# Side-chain changes in a nanobody against a pyrin domain-containing protein

The target was a pyrin domain-containing protein from Tetraodontiformes.

Target sequence: MTEQISKLLKDFLDELDDTMLREFKWYLGQHKERGSRPIQRSQLENTSRTETVDKLVQAYGAEGAVVTTVDVLYRMRLNDLATQLQNLRSTSA

Starting nanobody, numbered sequentially along the chain: QVQLQESGGGLVQPGGSLRLSCAASGSIANLFFMGWYRQPPGKQREWVATIFKSYQINYADSVKGRFAISRDNAKNTVYLQMNDLKPEDTAVYYCNAYERSEGSWGQGTQVTVSS

Predicted starting complex, target first:
């Protein structure tokens, strides 16, 4: 399950060019959970898409990483991409 | 920006079938995904099915086993085969496509399942 989630998240981050990936990381480093930031911006400097996914899963767990990614994508106004990832959370297929 | 045109909607009796088509104005081979949503009367738009560039397919639980999505890259068209239709499937069906920071939507086609 964790490997399947990591692959899913990587596929979605692959749709981000380098500029969009920097914006993704900027929002991710601001993301708070219960008043704290599980990932600091310094941890995301120069990270690849794969490394960024690893940080997401490490900080939030597999399901939490998906939820967090959906939220960041919405904040970036990538609404169709975010909604598609959200849809996949609810499917058994 | 690919433009999308749905067709194939209509009135059908419960238990019947319809095939929806979504014709794209350009190549669909490299789009990250294409799919279908529907908006039932008085309800929010809901996801139905998606087909990815890799040909991986996902369905909403409510249609799994009854609907089949497919694509024909040569015709730049995605299809939704809808079998065993129920009154609850009544909705405007929208085709959707995504490529890099852009989502595209068709105008919708009405499907009505009624006696």
């Amino acid at each position: 399950m964790t490997e399947q989630i990591s692959k899913l998240l990587k596929d979605f981050l692959d749709e981000l060019d380098d500029t969009m990936l920097r914006e993704f990381k900027w929002y991710l480093g601001q993301h708070k959970e219960r008043g704290s930031r599980p990932i600091q911006r310094s941890q995301l400097e120069n990270t690849s898409r794969t490394e960024t996914v690893d940080k997401l899963v490490q900080a939030y767990g597999a399901e939490g990483a998906v939820v967090t990614t959906v939220d960041v994508l919405y904040r970036m106004r990538l609404n169709d991409l975010a909604t598609q990832l959200q849809n996949l959370r609810s499917t058994s297929a | 920006q690919v433009q999308l045109q749905e067709s194939g909607g209509g009135l059908v009796q419960p238990g019947g079938s319809l095939r929806l088509s979504c014709a794209a104005s350009g190549s669909i081979a490299n789009l990250f995904f294409m799919g279908w949503y529907r908006q039932p009367p008085g309800k929010q738009r809901e996801w139905v099915a998606t087909i990815f560039k890799s040909y991986q397919i996902n369905y909403a639980d409510s249609v799994k086993g009854r609907f089949a999505i497919s694509r024909d890259n040569a015709k730049n068209t995605v299809y939704l085969q809808m079998n065993d239709l129920k009154p609850e499937d009544t909705a405007v069906y929208y085709c959707n496509a995504y490529e890099r920071s852009e989502g595209s939507w068709g105008q919708g086609t009405q499907v009505t399942v009624s006696s």

All structures and outcomes here came from computed predictions, and no affinity was measured.

## CDR2 and its neighboring loops

In round 1, N58F in the binder's CDR2 was computed to be favorable and became the running best. Both side chains lay against target L88, but an aromatic ring probably suited that leucine better than a polar amide did. Binder W47 also reached L88, and the hydrogen bond to target D80 passed from binder W105 to the backbone of G103.

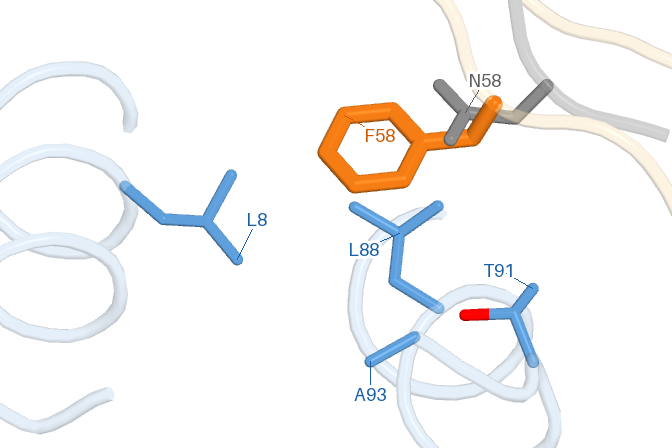
N58F is shown with target L8, L88, T91 and A93, with the old side chain gray, the new one orange and target residues blue. Here and below, any dashes link polar atoms that lie close in one sampled model; the text follows the consensus of the predictions, so the two can differ.

Round 2 tried Y98R in CDR3, giving a poorer predicted binder, and the tyrosine stayed. It had rested against target D80 and L81, whereas arginine kept only L81. Although arginine can pair with aspartate, no salt bridge appeared, so the change may have brought a charge beside a leucine without compensation.

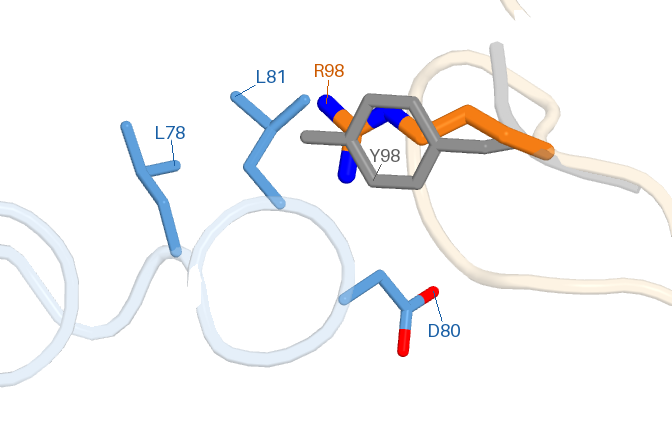
Y98R is shown with target L78, D80 and L81.

F32L+F52L+Y98N, in round 3, was computed to be strongly unfavorable and was dropped. In CDR1, binder L32 kept target D11, F12 and E15 but lost L81. In CDR2, L52 gave up the phenylalanine's close fit with target F12, Q84 and L88, while N98 only grazed the target. Smaller side chains plausibly left gaps, though their individual costs could not be separated.

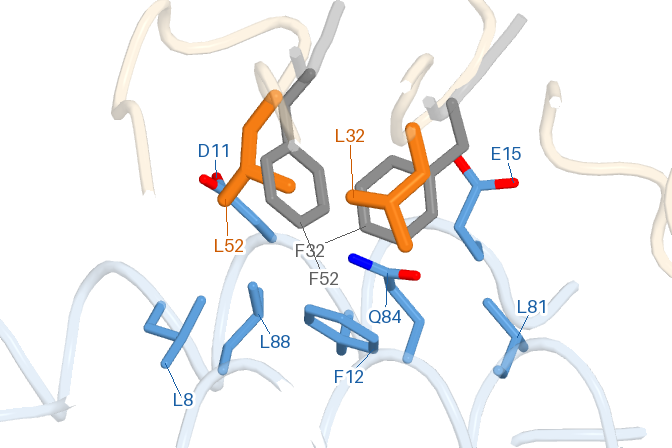
F32L and F52L are shown with target L8, D11, F12, E15, L81, Q84 and L88.

With Y98L in round 4, predicted binding was essentially unchanged, and the running best stood. Leucine held target D80 but lost L81, while binder S101 gained a hydrogen bond to the backbone of target E15. Position 98 apparently tolerated a nonpolar side chain without a ring.

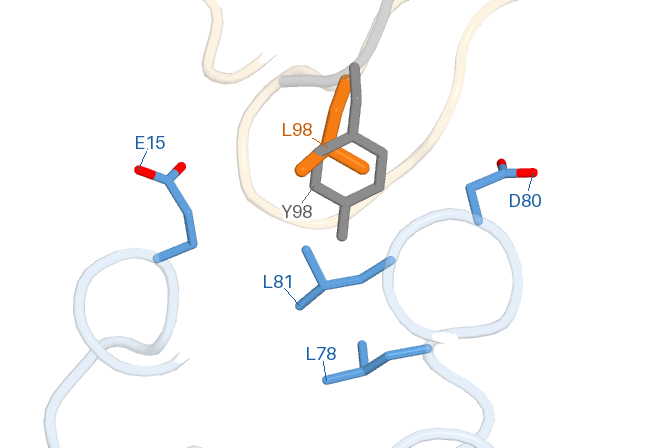
Y98L is shown with target E15, L78, D80 and L81.

Round 5 combined F33Q+Y98F+G103Y, a much poorer predicted binder that was set aside. Previously, binder F33 in CDR1 had covered target Q84, Y98 had met D80 and L81, and the G103 backbone had bonded to D80. The variant could not be placed reliably on the target, so there were no new contacts to explain the loss.

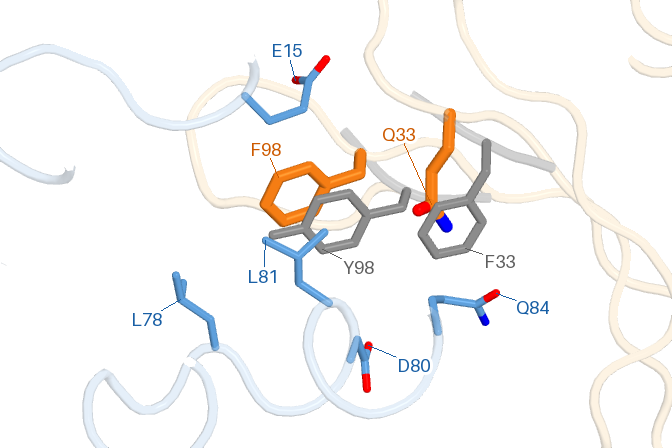
Y98F and F33Q are shown with target E15, L78, D80, L81 and Q84.

## CDR1 and the CDR3 loop

Round 6 introduced F33W+E99R+S101L, which was computed to be favorable and became the running best. The larger ring of binder W33 extended from target Q84 to D80 and L81. In CDR3, L101 settled against target M20, which serine had only brushed in the preceding best, and R99 came lightly within reach of target E15. Binder F52 and F58 also gained target L8. Broader nonpolar coverage was a plausible reason, but no single change could take the credit.

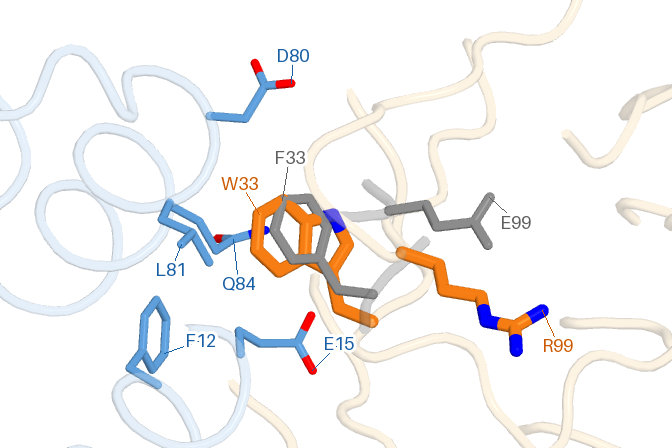
F33W and E99R are shown with target F12, E15, D80, L81 and Q84.

In round 7, F32L+S54N+G103Q made a poorer predicted binder and was not kept. Binder L32 again fell short of target L81, and N54 in CDR2 stayed at the fringe, near target K7, L8 and D11. Binder Q103 leaned on target D80 and hydrogen-bonded to it, but the combination still came out behind.

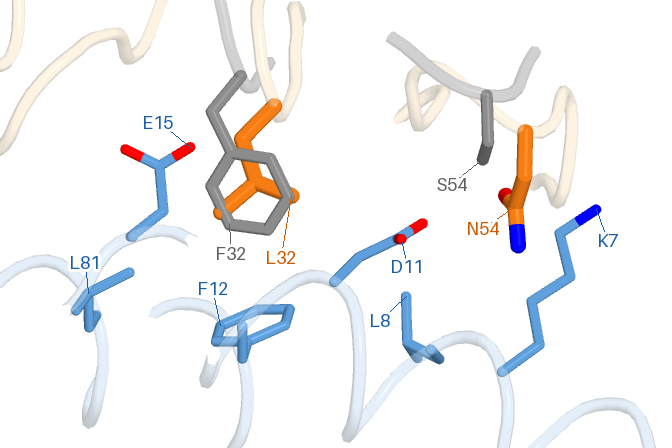
F32L and S54N are shown with target K7, L8, D11, F12, E15 and L81.

F32L alone, in round 8, was computed to be strongly unfavorable, so phenylalanine remained. Leucine retained target D11, F12 and E15 but lost L81, and new hydrogen bonds from binder Y37 and Q56 did not make up for the change. The ring seemed to fill the space between target F12 and L81 in a way leucine could not. The milder loss in round 7 suggested that the accompanying changes had cushioned it.

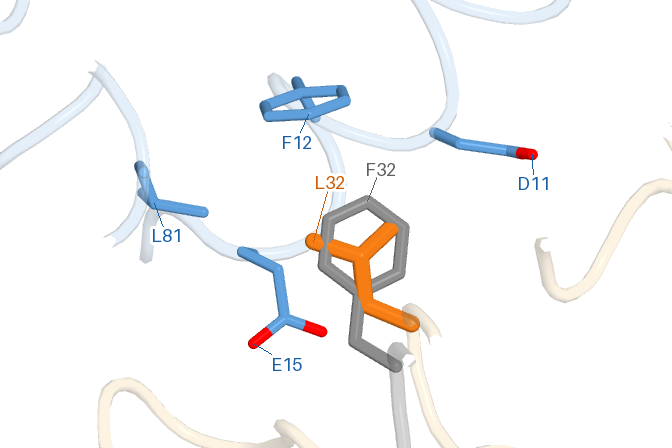
F32L is shown with target D11, F12, E15 and L81.

Round 9 tested G103Q by itself, which was computed to be neutral and was not adopted. Glutamine replaced glycine's slight contact with target D80 with packing and a hydrogen bond, while binder W33 lost D80. An exposed hydrogen bond often adds little, because both partners must give up bonds to water.

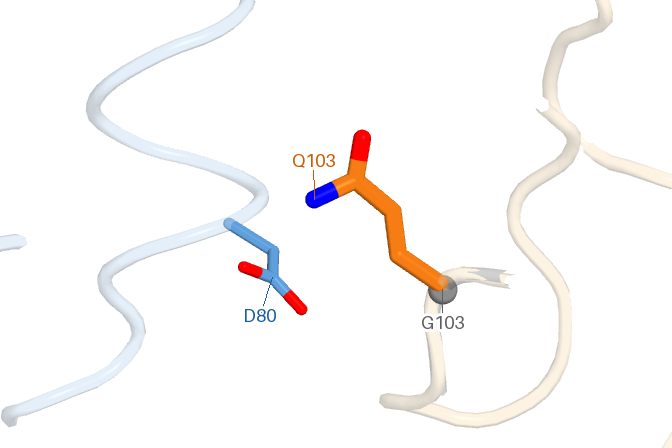
G103Q is shown with target D80.

Predicted binding also held level for R100K in round 10, leaving the running best in place. The CDR3 arginine had only skimmed target E15, and lysine bonded to it through the binder's backbone. Neither side chain formed a salt bridge, which might explain why exchanging positive residues mattered little.

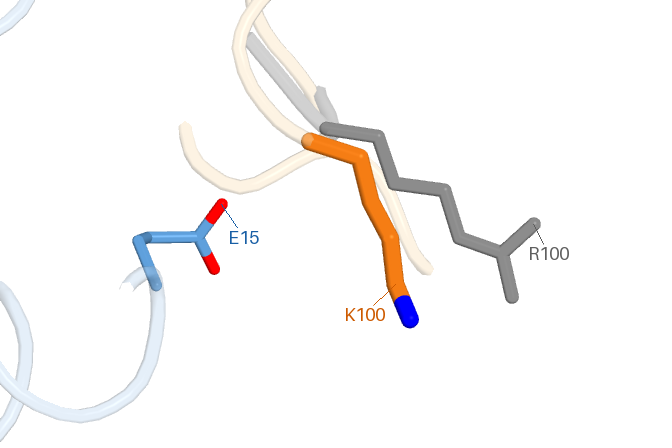
R100K is shown with target E15.

## The aromatic positions across the interface

F58H, in round 11, yielded a poorer predicted binder and was discarded. Histidine kept target L88 but lost L8, as did neighboring binder F52. Together with round 1, this suggested that the target's leucines preferred a hydrophobic ring to a smaller, more polar side chain.

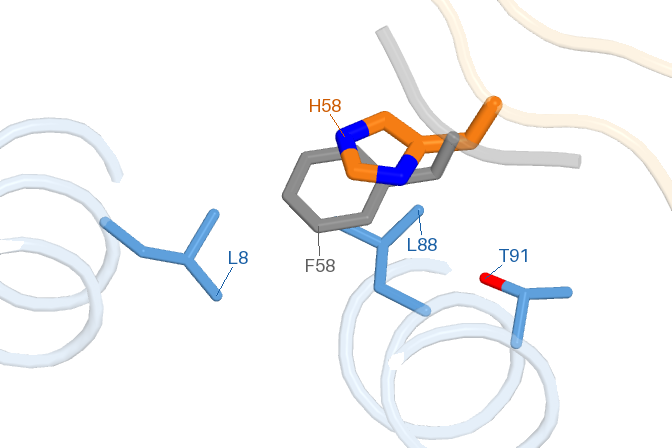
F58H is shown with target L8, L88 and T91.

Round 12 made the change Y98H, which was computed to be unfavorable and was not retained. Histidine met target D80 and L81 just as tyrosine had. Binder W33 lost D80, but that had also happened in round 9 without a penalty, so the contacts did not explain the result. Polarity may have mattered, since arginine had also fared poorly here while leucine was tolerated.

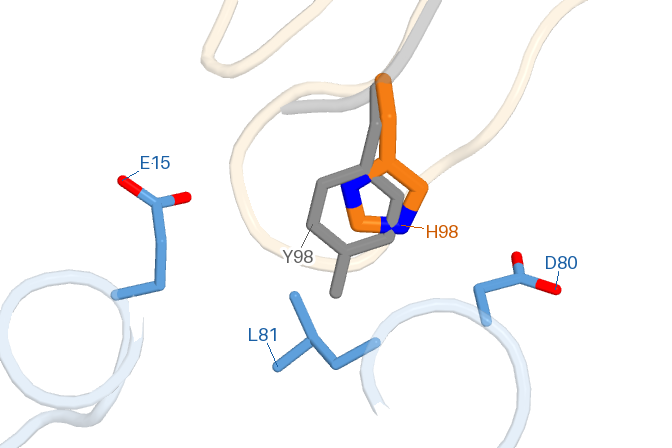
Y98H is shown with target E15, D80 and L81.

A much poorer predicted binder came from F32M+T50I+Y59W in round 13, and the running best stood. Binder M32 reached target L81 but lost D11. In CDR2, isoleucine lacked the hydroxyl with which T50 had bonded to target Q84, and W59 stayed as marginal to target T91 as tyrosine had been. Binder Y37 and W47 also lost target N87, leaving several possible causes.

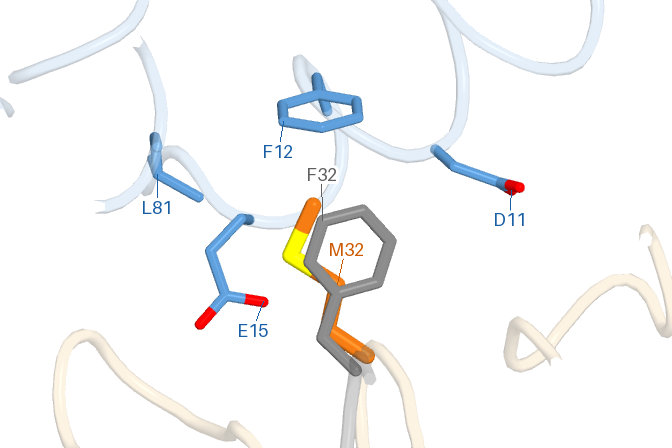
F32M is shown with target D11, F12, E15 and L81.

Round 14 brought together F32L+F52L+F58Y, which was computed to be strongly unfavorable and was dropped. Binder L32 lost target L81, and L52 kept L88 but surrendered L8, F12 and Q84. Binder Y58 preserved the contacts with target L8 and L88. Because F32L alone had caused a large predicted loss, the cost of the other changes remained uncertain.

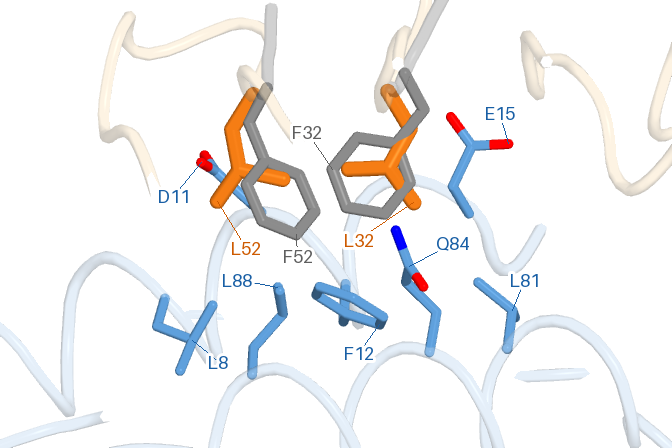
F32L and F52L are shown with target L8, D11, F12, E15, L81, Q84 and L88.

In round 15, F52L+F58I+R100H likewise gave a far poorer predicted binder and was left behind. Binder L52 made only glancing contact with target L8 and L88, while I58 held L88 and traded L8 for T91. Binder H100 remained peripheral to target E15. With F32 intact, the result pointed toward the loss of the CDR2 rings, although neither change was isolated.

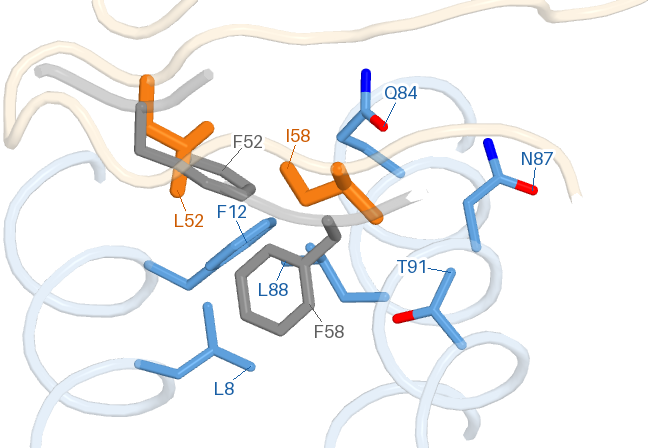
F52L and F58I are shown with target L8, F12, Q84, N87, L88 and T91.

## Around target D80 and Q84

W33Y+Y59T+Y98K, in round 16, was computed to be strongly unfavorable and was not carried forward. Binder W33 and Y98 had both covered target D80 and L81, with W33 also reaching Q84, whereas Y59 had hardly engaged T91. No dependable binding arrangement emerged for the variant. A smaller ring and a new charge over the same patch might have disrupted it, but that could not be checked against contacts.

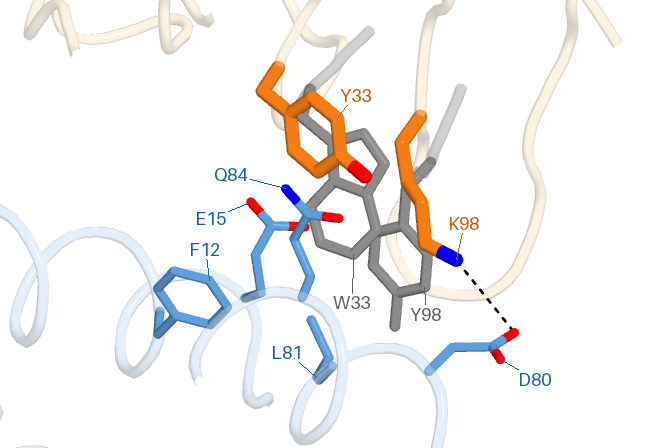
W33Y and Y98K are shown with target F12, E15, D80, L81 and Q84.

Round 17 changed CDR3 with Y98F+E102D+G103L, producing a better predicted binder and a new running best. Binder F98 kept target D80 and L81 without tyrosine's hydroxyl, L103 fitted against D80, and D102, like the glutamate before it, made no lasting contact. Binder K53 gained a salt bridge to target E15, while W33 lost D80. The added packing and charge pairing may both have helped, but the changes could only be credited together.

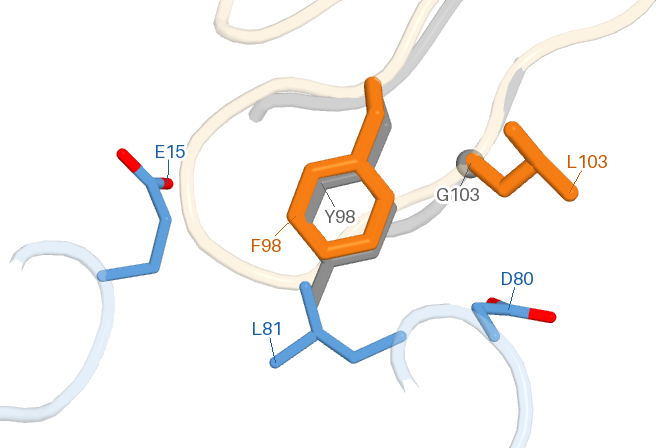
Y98F and G103L are shown with target E15, D80 and L81.

T50K, in round 18, was computed to be strongly unfavorable, and threonine was retained. Binder T50 had nestled against target Q84 and hydrogen-bonded to it. The lysine variant had no trustworthy modelled placement, so its contacts were unknown. A long, charged side chain probably fitted poorly in a space that suited a short, polar one.

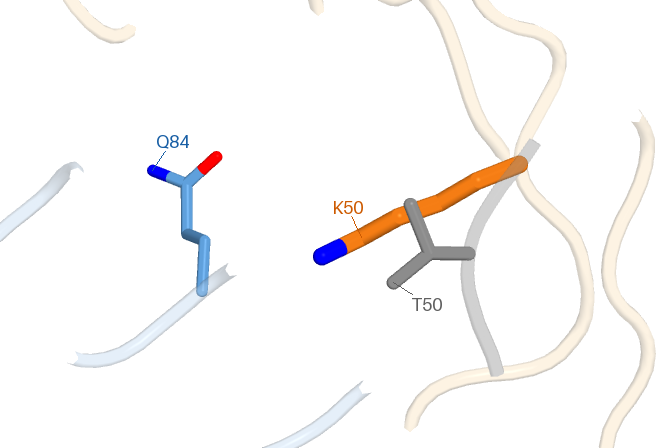
T50K is shown with target Q84.

## The resulting interface

The overall best was the round 17 design, carrying F33W+N58F+Y98F+E99R+S101L+E102D+G103L. It was a much better predicted binder than the starting nanobody, and its interface was modelled with confidence.

Final sequence: QVQLQESGGGLVQPGGSLRLSCAASGSIANLFWMGWYRQPPGKQREWVATIFKSYQIFYADSVKGRFAISRDNAKNTVYLQMNDLKPEDTAVYYCNAFRRLDLSWGQGTQVTVSS

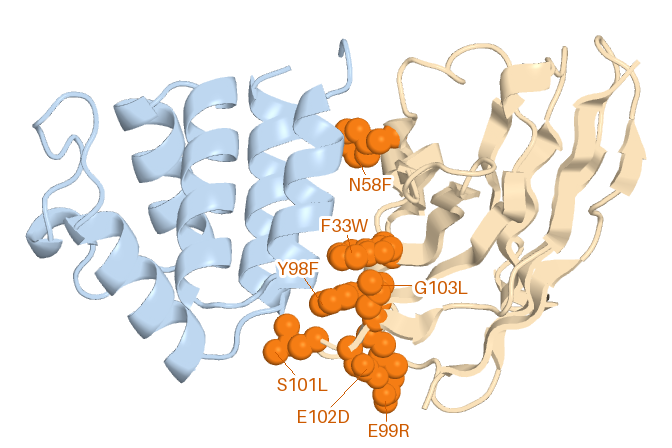
The whole final complex is shown with the target pale blue, the binder pale orange and the side chains that differ from the start as orange spheres.

The predictions favored aromatic coverage of the helical surface around target L8, F12, L81 and L88. The clearest evidence was for phenylalanine at binder position 32, spanning target F12 and L81, and at 58, against L8 and L88. Binder F52 lay across both groups, and W33 covered target L81 and Q84, though these positions were changed only in combinations. Position 98 accepted tyrosine, leucine or, in combination, phenylalanine. Leucines at binder 101 and 103, against target M20 and D80, each belonged to a favorable set.

Polar contacts accompanied that packing. The predictions favored keeping the small threonine at binder 50 against target Q84. The final model also paired binder K53 with target E15, binder Y37 with target N87, and binder D61 and K64 with target S92, while binder W47 covered target N87, L88 and T91.

The changes to avoid, according to the predictions, were leucine at binder 32, histidine at 58, arginine or histidine at 98, and lysine at 50, with leucine at 52 also suspect. Extra hydrogen bonds at the edge brought no computed gain on their own, so the predictions favored preserving the hydrophobic rings first and extending the packing around them.